Designing a minibinder against shikimate kinase

The binder covered a largely helical surface of shikimate kinase from Lactobacillales. On one side, acidic residues bordered a hydrophobic patch of isoleucine, alanine and phenylalanine. On the other, a loop and its neighbouring helices offered aliphatic side chains, asparagines and arginines. All structures and binding effects described here were predicted computationally, not measured in experiments.

Target sequence: MAKILIGFMGAGKSTVSRLLDPDFQDMDDIITEKIGMPIAAFFEKEGEDAFREIESETLSNLADSDSTVSTGGGVVESARNRDILAKNGETIYLKADFETLCKRIEADSNNVRPLFINNSRQEFKKIFDRRQALYEEAANIIIDVAGKTPQEIVEEIK

Starting binder, 92 residues: SEEEEKKKELKEFMEKLIREMNKFLEELFKNLSKLSREEVIKKFLDFFKKQQEEFKKFTKEKKIDGSIEYEFLFGTISEKELKNVLKIKKKQ

Folding the sequences together gives this model.
């Protein structure tokens, strides 16, 4: 049974996944390797439906494994993906309140986020609120990340 | 129906934005060795800011709820593409 980490950008999914399992699978990297071209190029050539199919099939295959998996923040936008995640048994939502999330994103000079940078705080809050409900629907386990180190979060998962 | 027509218009608009994205990425890659990391990030943010504004205008004028598509383009696609460009830049 896979440990699948979900959560909004800046929640620490990759960091926590790496600490849980140094051989963790980054779902976004797997998809990129599978399509063999930039995502925008694939979308232009094959269409959005083809991209969504690859995303869901990749998620399903990973869920059937014993891997530790880090997902993109938007994986929960698909109802099919939410169903896969909910049935997985160990889908872990790294939950942060809005202010904590914004502070983490602002502090992360290595991961620039156009969605965060190019929207007002109010616009980004609407995105956050909508996504939060989807993460909670998909999750088996919810971990509040506020005030915790990645190592402390890992200890709660174990 | 009106909902089917709106979905078609949104799909065509997204296809247009994706074509523009690919042209931008092609030009960025041609000049990648000449640009600093900070210049790459700025060019990327400026390009996507323009597309984000175009998207908001389109959906407002057409009275379309494009929230999911907006997040896909400017959250999923834009962030993954920037990450990939910066990985390639680092190898240079």
């Amino acid at each position: 049974m896979a440990k699948i980490l979900i959560g909004f950008m800046g929640a620490g999914k990759s960091t926590v996944s790496r600490l849980l399992d140094p051989d963790f699978q980054d779902m976004d990297d797997i998809i990129t390797e599978k399509i063999g071209m930039p995502i925008a190029a694939f979308f232009e050539k094959e269409g959005e439906d083809a991209f969504r199919e690859i995303e869901s099939e990749t998620l399903s295959n990973l869920a059937d494994s014993d891997s530790t998996v880090s997902t993109g923040g938007g994986v929960v936008e698909s109802a099919r993906n939410r169903d896969i995640l909910a049935k997985n048994g160990e889908t872990i939502y790294l939950k942060a309140d809005f202010e904590t999330l914004c502070k983490r994103i602002e502090a992360d000079s290595n991961n620039v986020r156009p969605l965060f940078i190019n929207n007002s705080r109010q616009e980004f809050k609407k995105i956050f609120d909508r996504r939060q409900a989807l993460y909670e629907e998909a999750a088996n386990i919810i971990i509040d990340v506020a005030g915790k180190t990645p190592q402390e979060i890992v200890e709660e998962i174990k | 129906s009106e909902e089917e027509e709106k979905k078609k218009e949104l799909k065509e608009f997204m296809e247009k934005l994706i074509r523009e994205m690919n042209k931008f990425l092609e030009e960025l890659f041609k000049n990648l060795s000449k640009l600093s990391r900070e210049e790459v990030i700025k060019k990327f943010l400026d390009f996507f800011k323009k597309q984000q504004e175009e998207f908001k205008k389109f959906t407002k004028e057409k009275k379309i709820d494009g929230s999911i598509e907006y997040e896909f383009l400017f959250g999923t696609i834009s962030e993954k593409e920037l990450k990939n460009v910066l990985k390639i830049k680092k190898k240079q």

At the start, the binder's first helix lay against target Ala40, Phe43 and Glu44, its second reached target Val112, and its third spanned both sides of the site. Each round made substitutions in the best design so far.

Round 1 made F48H in the second helix, where binder Phe48 had no consistent contact with the target. The substitution was predicted to impair binding and was discarded. His48 found no steady partner either, but the binder shifted on the target. The phenylalanine may have supported the binder's own fold in a way that a smaller, more polar ring could not.

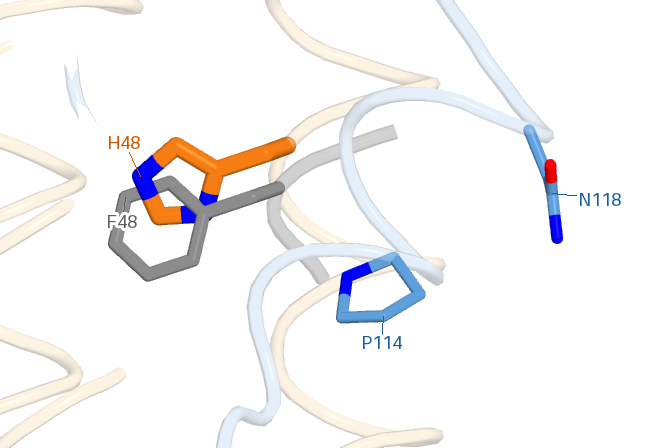
F48H is shown with target Pro114 and Asn118, with the old side chain in gray, the new one in orange and target residues in blue. These views use one predicted model apiece and draw its polar contacts as dashes; the text goes by what most predictions agree on, which may be fewer bonds.

Round 2 tested K80H in the third helix. Binder Lys80 had rested against target Asp28 and Ile39. The result was a predicted gain, and the substitution was kept. His80 stayed against Ile39 and added a hydrogen bond to target Thr32, suggesting that a shorter polar side chain fitted this spot better than lysine, despite the acidic surroundings.

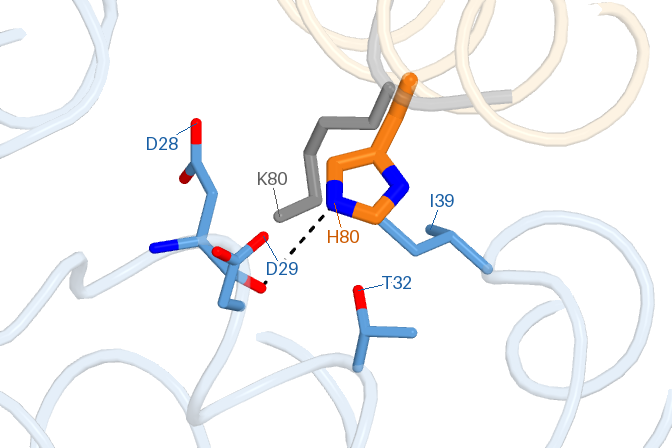
K80H is shown with target Asp28, Asp29, Thr32 and Ile39.

Round 3 combined I68A/H80Q/E81D in the third helix. Binder Ile68 had grazed target Arg52 and Glu77, His80 had engaged target Thr32 and Ile39, and Glu81 had touched target Pro38 while hydrogen-bonding to the backbone of Ile39 and Ala40. The variant outperformed the best design so far in silico and replaced it. Ala68 remained peripheral, Gln80 preserved the bond to Thr32, and Asp81 kept the backbone bonds while also settling against Ile39. A short carboxylate suits the exposed backbone amides at the start of a helix, although the gain could not be assigned to any one substitution.

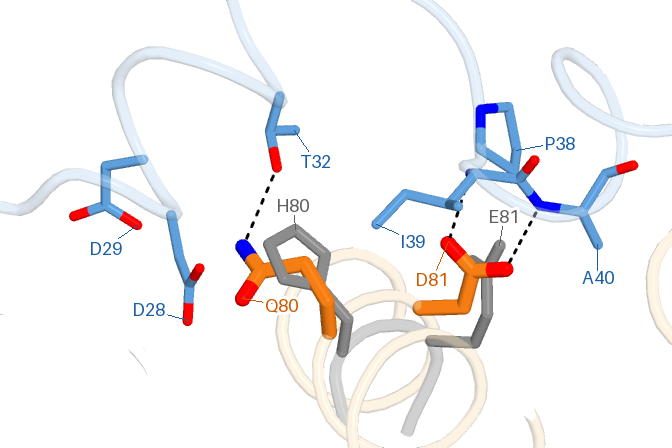
H80Q/E81D is shown with target Asp28, Asp29, Thr32, Pro38, Ile39 and Ala40.

Round 4 introduced K49S/Y70L/E71Q. Binder Lys49, in the second helix, had lain against target Asn118. In the third, Tyr70 had touched target Leu115 and hydrogen-bonded to Asn119, while Glu71 had formed salt bridges with target Arg130 and Arg131. A large predicted loss followed, and the set was dropped. Ser49 only brushed Asn118, Leu70 retained Leu115 but lost Asn119, and Gln71 traded the salt bridges for a hydrogen bond to Arg131. Weakening these polar interactions together probably loosened this side of the interface.

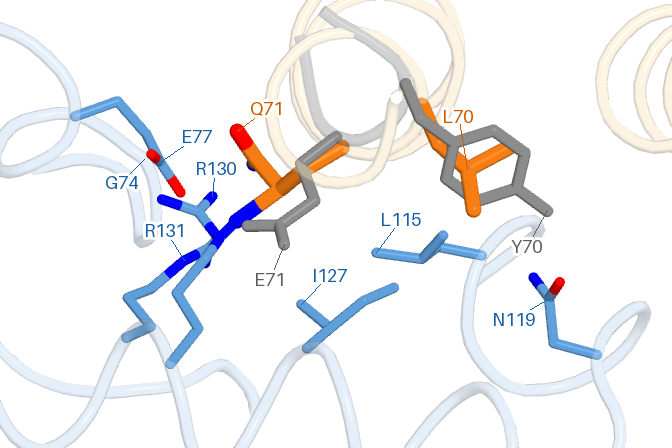
Y70L/E71Q is shown with target Leu115, Asn119, Ile127, Arg130 and Arg131.

Round 5 made R37T/I77N/D81L. Binder Arg37, in the second helix, had skimmed target Ser109 and Asn110. In the third, Ile77 had covered target Ile39 and Ala40, whose backbone Asp81 held. The combination was predicted to impair binding severely and was rejected. The binder could no longer be placed reliably, so no new contacts could be read. Plausibly, asparagine was too polar for the hydrophobic patch, and leucine could not replace the aspartate's hydrogen bonds.

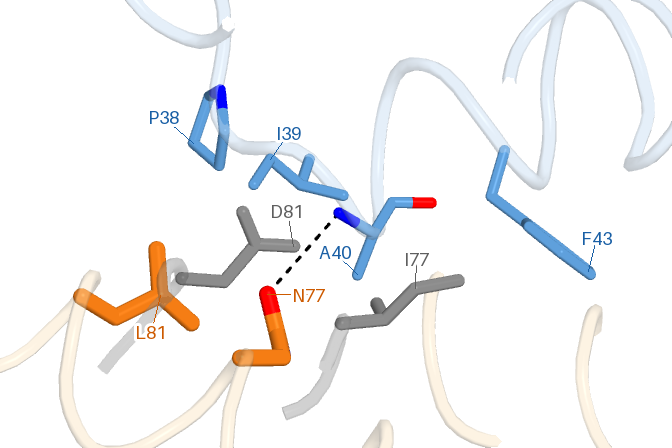
I77N/D81L is shown with target Pro38, Ile39, Ala40 and Phe43.

Round 6 tried R19I/Y70F/F74I. Binder Arg19, in the first helix, had lightly touched target Glu44, Tyr70 had spanned target Leu115 and Asn119, and nearby Phe74 had bonded to Leu115 backbone to backbone. In silico the variant underperformed by a wide margin and was set aside. Ile19 leaned on Glu44, but neither Phe70 nor Ile74 held a steady contact, and binder Gln52 lost target Asn118. The missing tyrosine hydroxyl may have mattered, as may a backbone disturbance from the branched isoleucine at position 74.

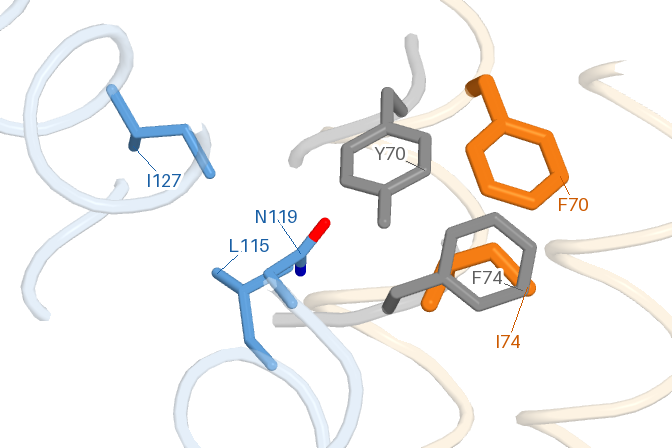
Y70F/F74I is shown with target Leu115, Asn119 and Ile127.

Round 7 brought in R19K/R37L/D81I. Both binder arginines had made only glancing contacts, whereas Asp81 had gripped the backbone of target Ile39 and Ala40. The predicted loss was large, and nothing was retained. As in round 5, no reliable binding arrangement emerged. A hydrophobic residue at position 81 was the likeliest shared cause, but both rounds also removed Arg37, so its role remained open.

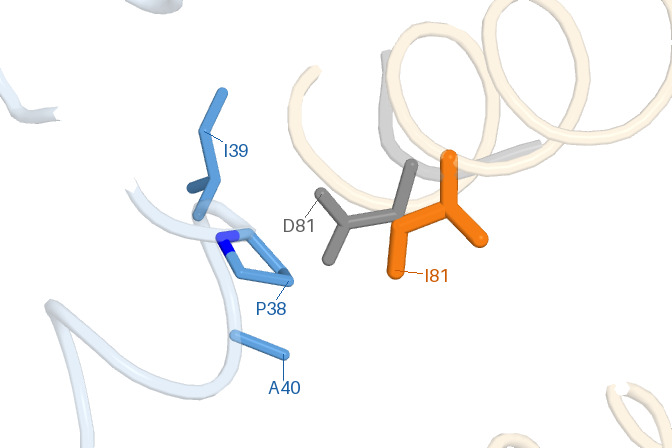
D81I is shown with target Pro38, Ile39 and Ala40.

Round 8 tested E71W alone. Binder Glu71 had paired with target Arg130 and Arg131 and touched Ile127, while lying near the like-charged target Glu77. Tryptophan was predicted to impair binding, so glutamate stayed. Trp71 lay against target Phe124 and Ile127 but could form no salt bridges. Together with round 4, this suggested that the negative charge was worth more here than added hydrophobic surface.

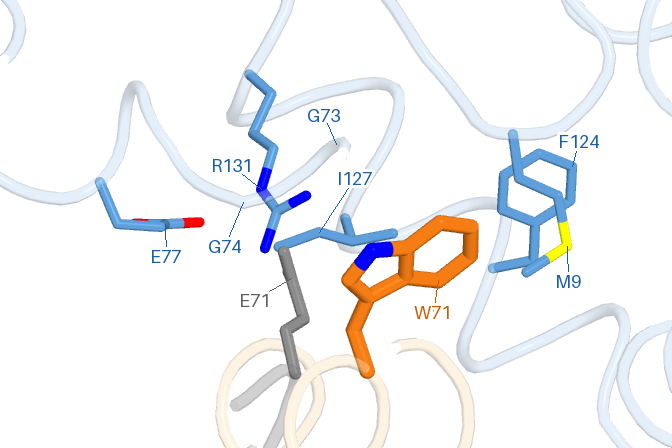
E71W is shown with target Glu77, Phe124, Ile127 and Arg131.

Round 9 made E15R/I18A/S78A. In the binder's first helix, Glu15 had lacked a steady partner and Ile18 had rested on target Phe43 and Glu44. In the third, Ser78 had just reached target Pro114. The set was predicted to improve binding and was carried forward. Arg15 hydrogen-bonded to the backbone of target Phe43 and Glu46 and lay along Glu44, while both alanines kept their predecessors' contacts. Placing a long cationic donor beside this acidic stretch was a plausible explanation, though E15R was never tested alone.

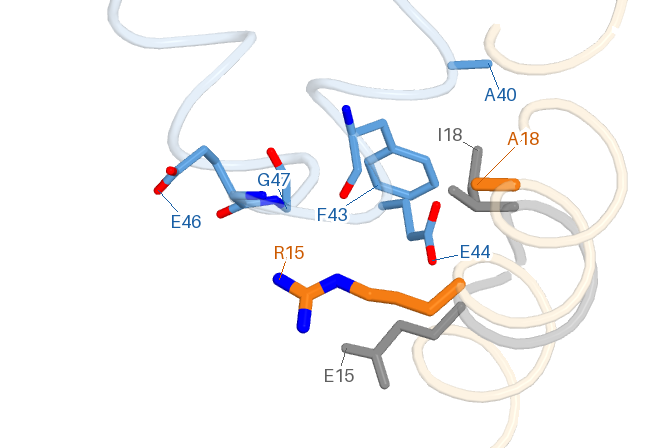
E15R/I18A is shown with target Ala40, Phe43, Glu44, Glu46 and Gly47.

Round 10 examined Y70R. Binder Tyr70 had lain against target Leu115 and Asn119, hydrogen-bonding to the latter. This variant underperformed in silico and was not kept. Arg70 preserved the hydrogen bond but lost the close packing. Since leucine and phenylalanine, which cannot make that bond, had also appeared in losing variants, the position seemed to need both ring and hydroxyl.

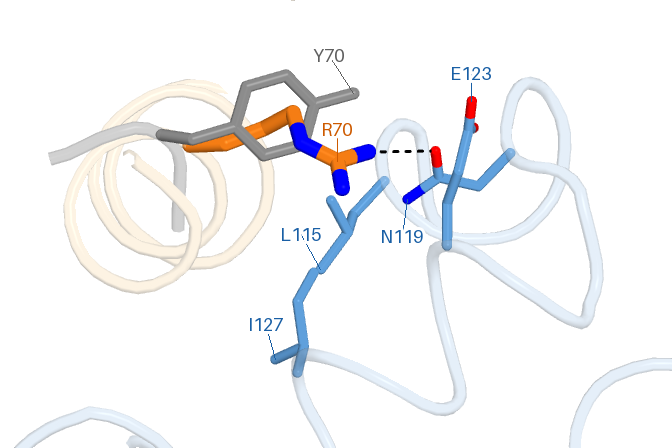
Y70R is shown with target Leu115, Asn119, Glu123 and Ile127.

Round 11 combined R19H/Q52L/Y70Q. Binder Arg19 had leaned on target Glu44, Gln52 in the second helix had hydrogen-bonded to target Asn118, and Tyr70 had engaged target Leu115 and Asn119. A predicted loss left the best design so far unchanged. His19 gained a hydrogen bond to Glu44, but Leu52 touched Asn118 without bonding, and Gln70 merely grazed target Glu48. The losses at the target's asparagines probably outweighed the new bond.

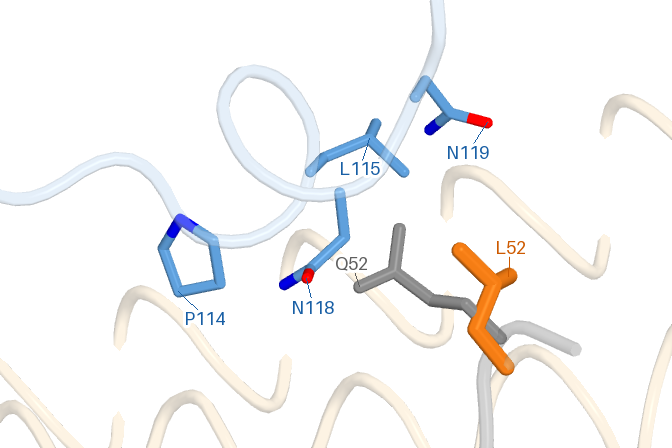
Q52L is shown with target Pro114, Leu115, Asn118 and Asn119.

Round 12 introduced I41Y/L45Y/L82E. Binder Ile41 and Leu45 in the second helix and Leu82 in the third had clustered around target Val112, with Leu45 also reaching target Pro114, Ile117 and Asn118. The substitutions were predicted to impair binding and were dropped. Tyr41 and Glu82 reached target Asn111, and Glu82 bonded to the Val112 backbone, but Tyr45 lost Pro114 and the backbone bond to Asn118. Compact aliphatic residues may have fitted this patch better than bulky or charged ones.

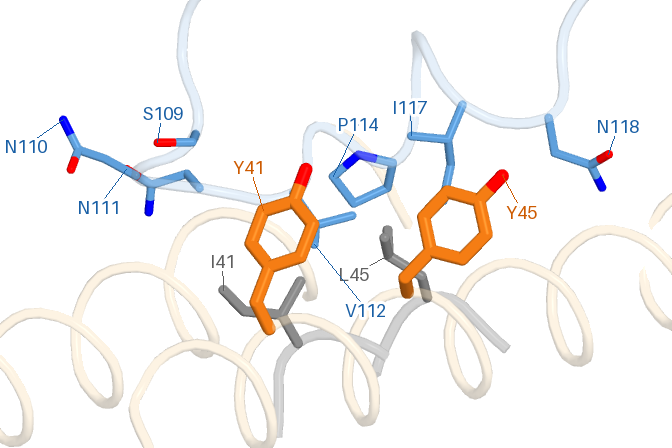
I41Y/L45Y is shown with target Asn111, Val112, Pro114, Ile117 and Asn118.

Round 13 tried R15K/Q80K/D81E. Binder Arg15 and Asp81 had both hydrogen-bonded to the target backbone, and Gln80 to target Asp29 and Thr32. The design underperformed in silico and was discarded. Lys15 lost the backbone bonds, Lys80 exchanged its hydrogen bonds for a salt bridge with target Asp28, and Glu81 still held the backbone. Binder Lys83 also lost its salt bridges to target Asp26 and Asp29. Hydrogen-bond geometry therefore seemed to matter more than charge alone at positions 15 and 80.

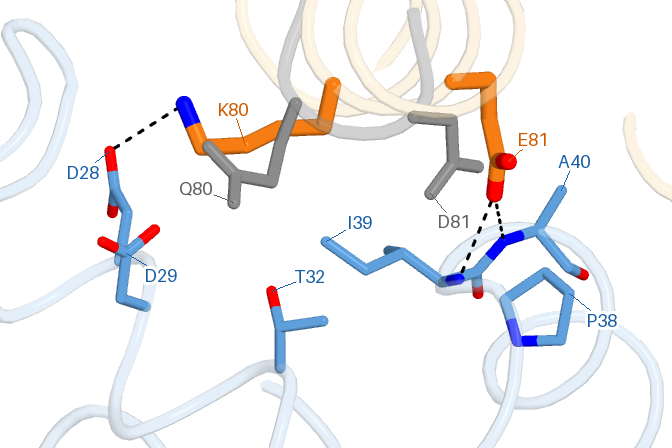
Q80K/D81E is shown with target Asp28, Asp29, Thr32, Pro38, Ile39 and Ala40.

Round 14 made M21T/L45Q/S67K, in the first, second and third helices respectively. Binder Met21 had touched target Ala40, Leu45 the patch around target Val112, and Ser67 target Arg130. The outcome was a predicted loss, and the set was rejected. Thr21 kept Ala40, but Gln45 lost Val112 and Lys67 had no lasting contact. Reduced hydrophobic contact and repulsion from Arg130 could each have contributed.

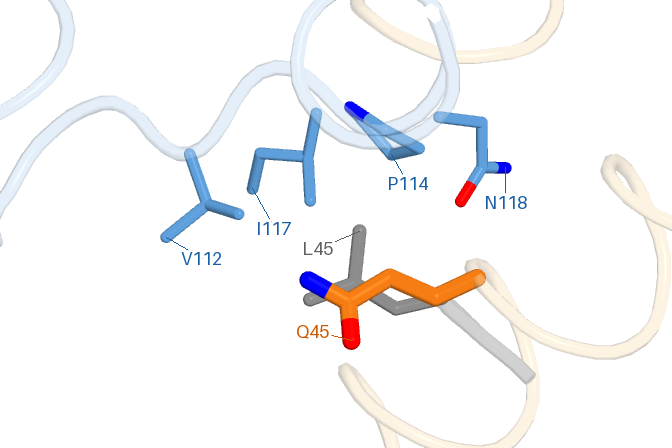
L45Q is shown with target Val112, Pro114, Ile117 and Asn118.

Round 15 tested A18I/S67E/F72H. Binder Ala18 had touched target Phe43 and Glu44, Ser67 had met target Arg130, and Phe72 in the third helix had nestled among target Phe43, Glu48, Phe51 and Arg52. The combination was predicted to impair binding and was not adopted. Ile18 kept the same partners, and Glu67 made no steady contact despite its complementary charge. His72 hydrogen-bonded to Arg52 but left both phenylalanines, so lost aromatic contact was a likely cost.

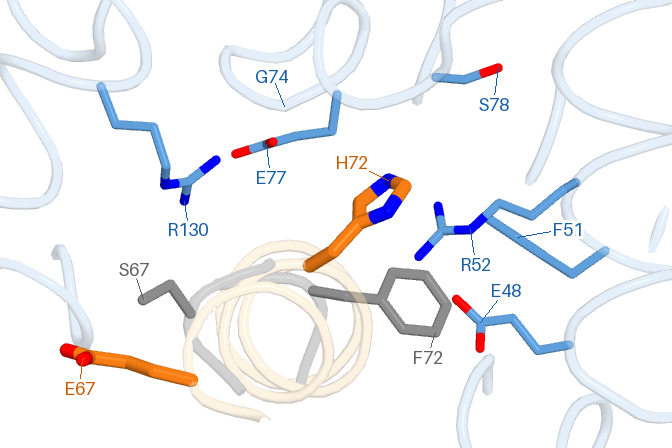
S67E/F72H is shown with target Glu48, Phe51, Arg52, Glu77 and Arg130.

The best design overall came from round 9. It carried E15R/I18A/I68A/S78A/K80Q/E81D and far outperformed the starting binder in silico, with a confidently predicted interface.

Final sequence: SEEEEKKKELKEFMRKLAREMNKFLEELFKNLSKLSREEVIKKFLDFFKKQQEEFKKFTKEKKIDGSAEYEFLFGTIAEQDLKNVLKIKKKQ

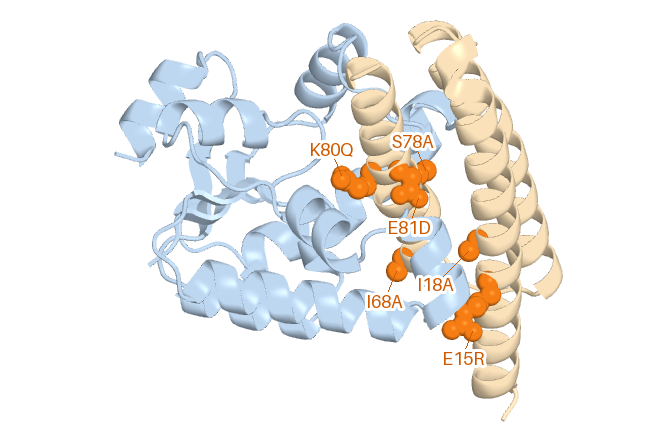
The whole final complex is shown with the target in pale blue, the binder in pale orange and the side chains that differ from the start as orange spheres.

On the acidic side of the target, the predictions favored well-placed hydrogen bonds: arginine at binder position 15 for the backbone of target Phe43 and Glu46, glutamine or histidine at 80 for target Thr32, and a carboxylate at 81 for the backbone of target Ile39 and Ala40. Across the site, they favored binder Gln52 and Tyr70 for target Asn118 and Asn119, and binder Glu71 for target Arg130 and Arg131. The hydrophobic contacts were best served by binder Phe72 against the target's phenylalanines, Ile77 against target Ile39, and aliphatic residues at 41, 45 and 82 around target Val112.

Single substitutions argued against histidine at binder position 48, arginine at 70, tryptophan at 71 and lysine at 80. Less directly, because the substitutions came in groups, the predictions disfavored hydrophobic residues at 81 and polar replacements at 45, 72, 77 and 82.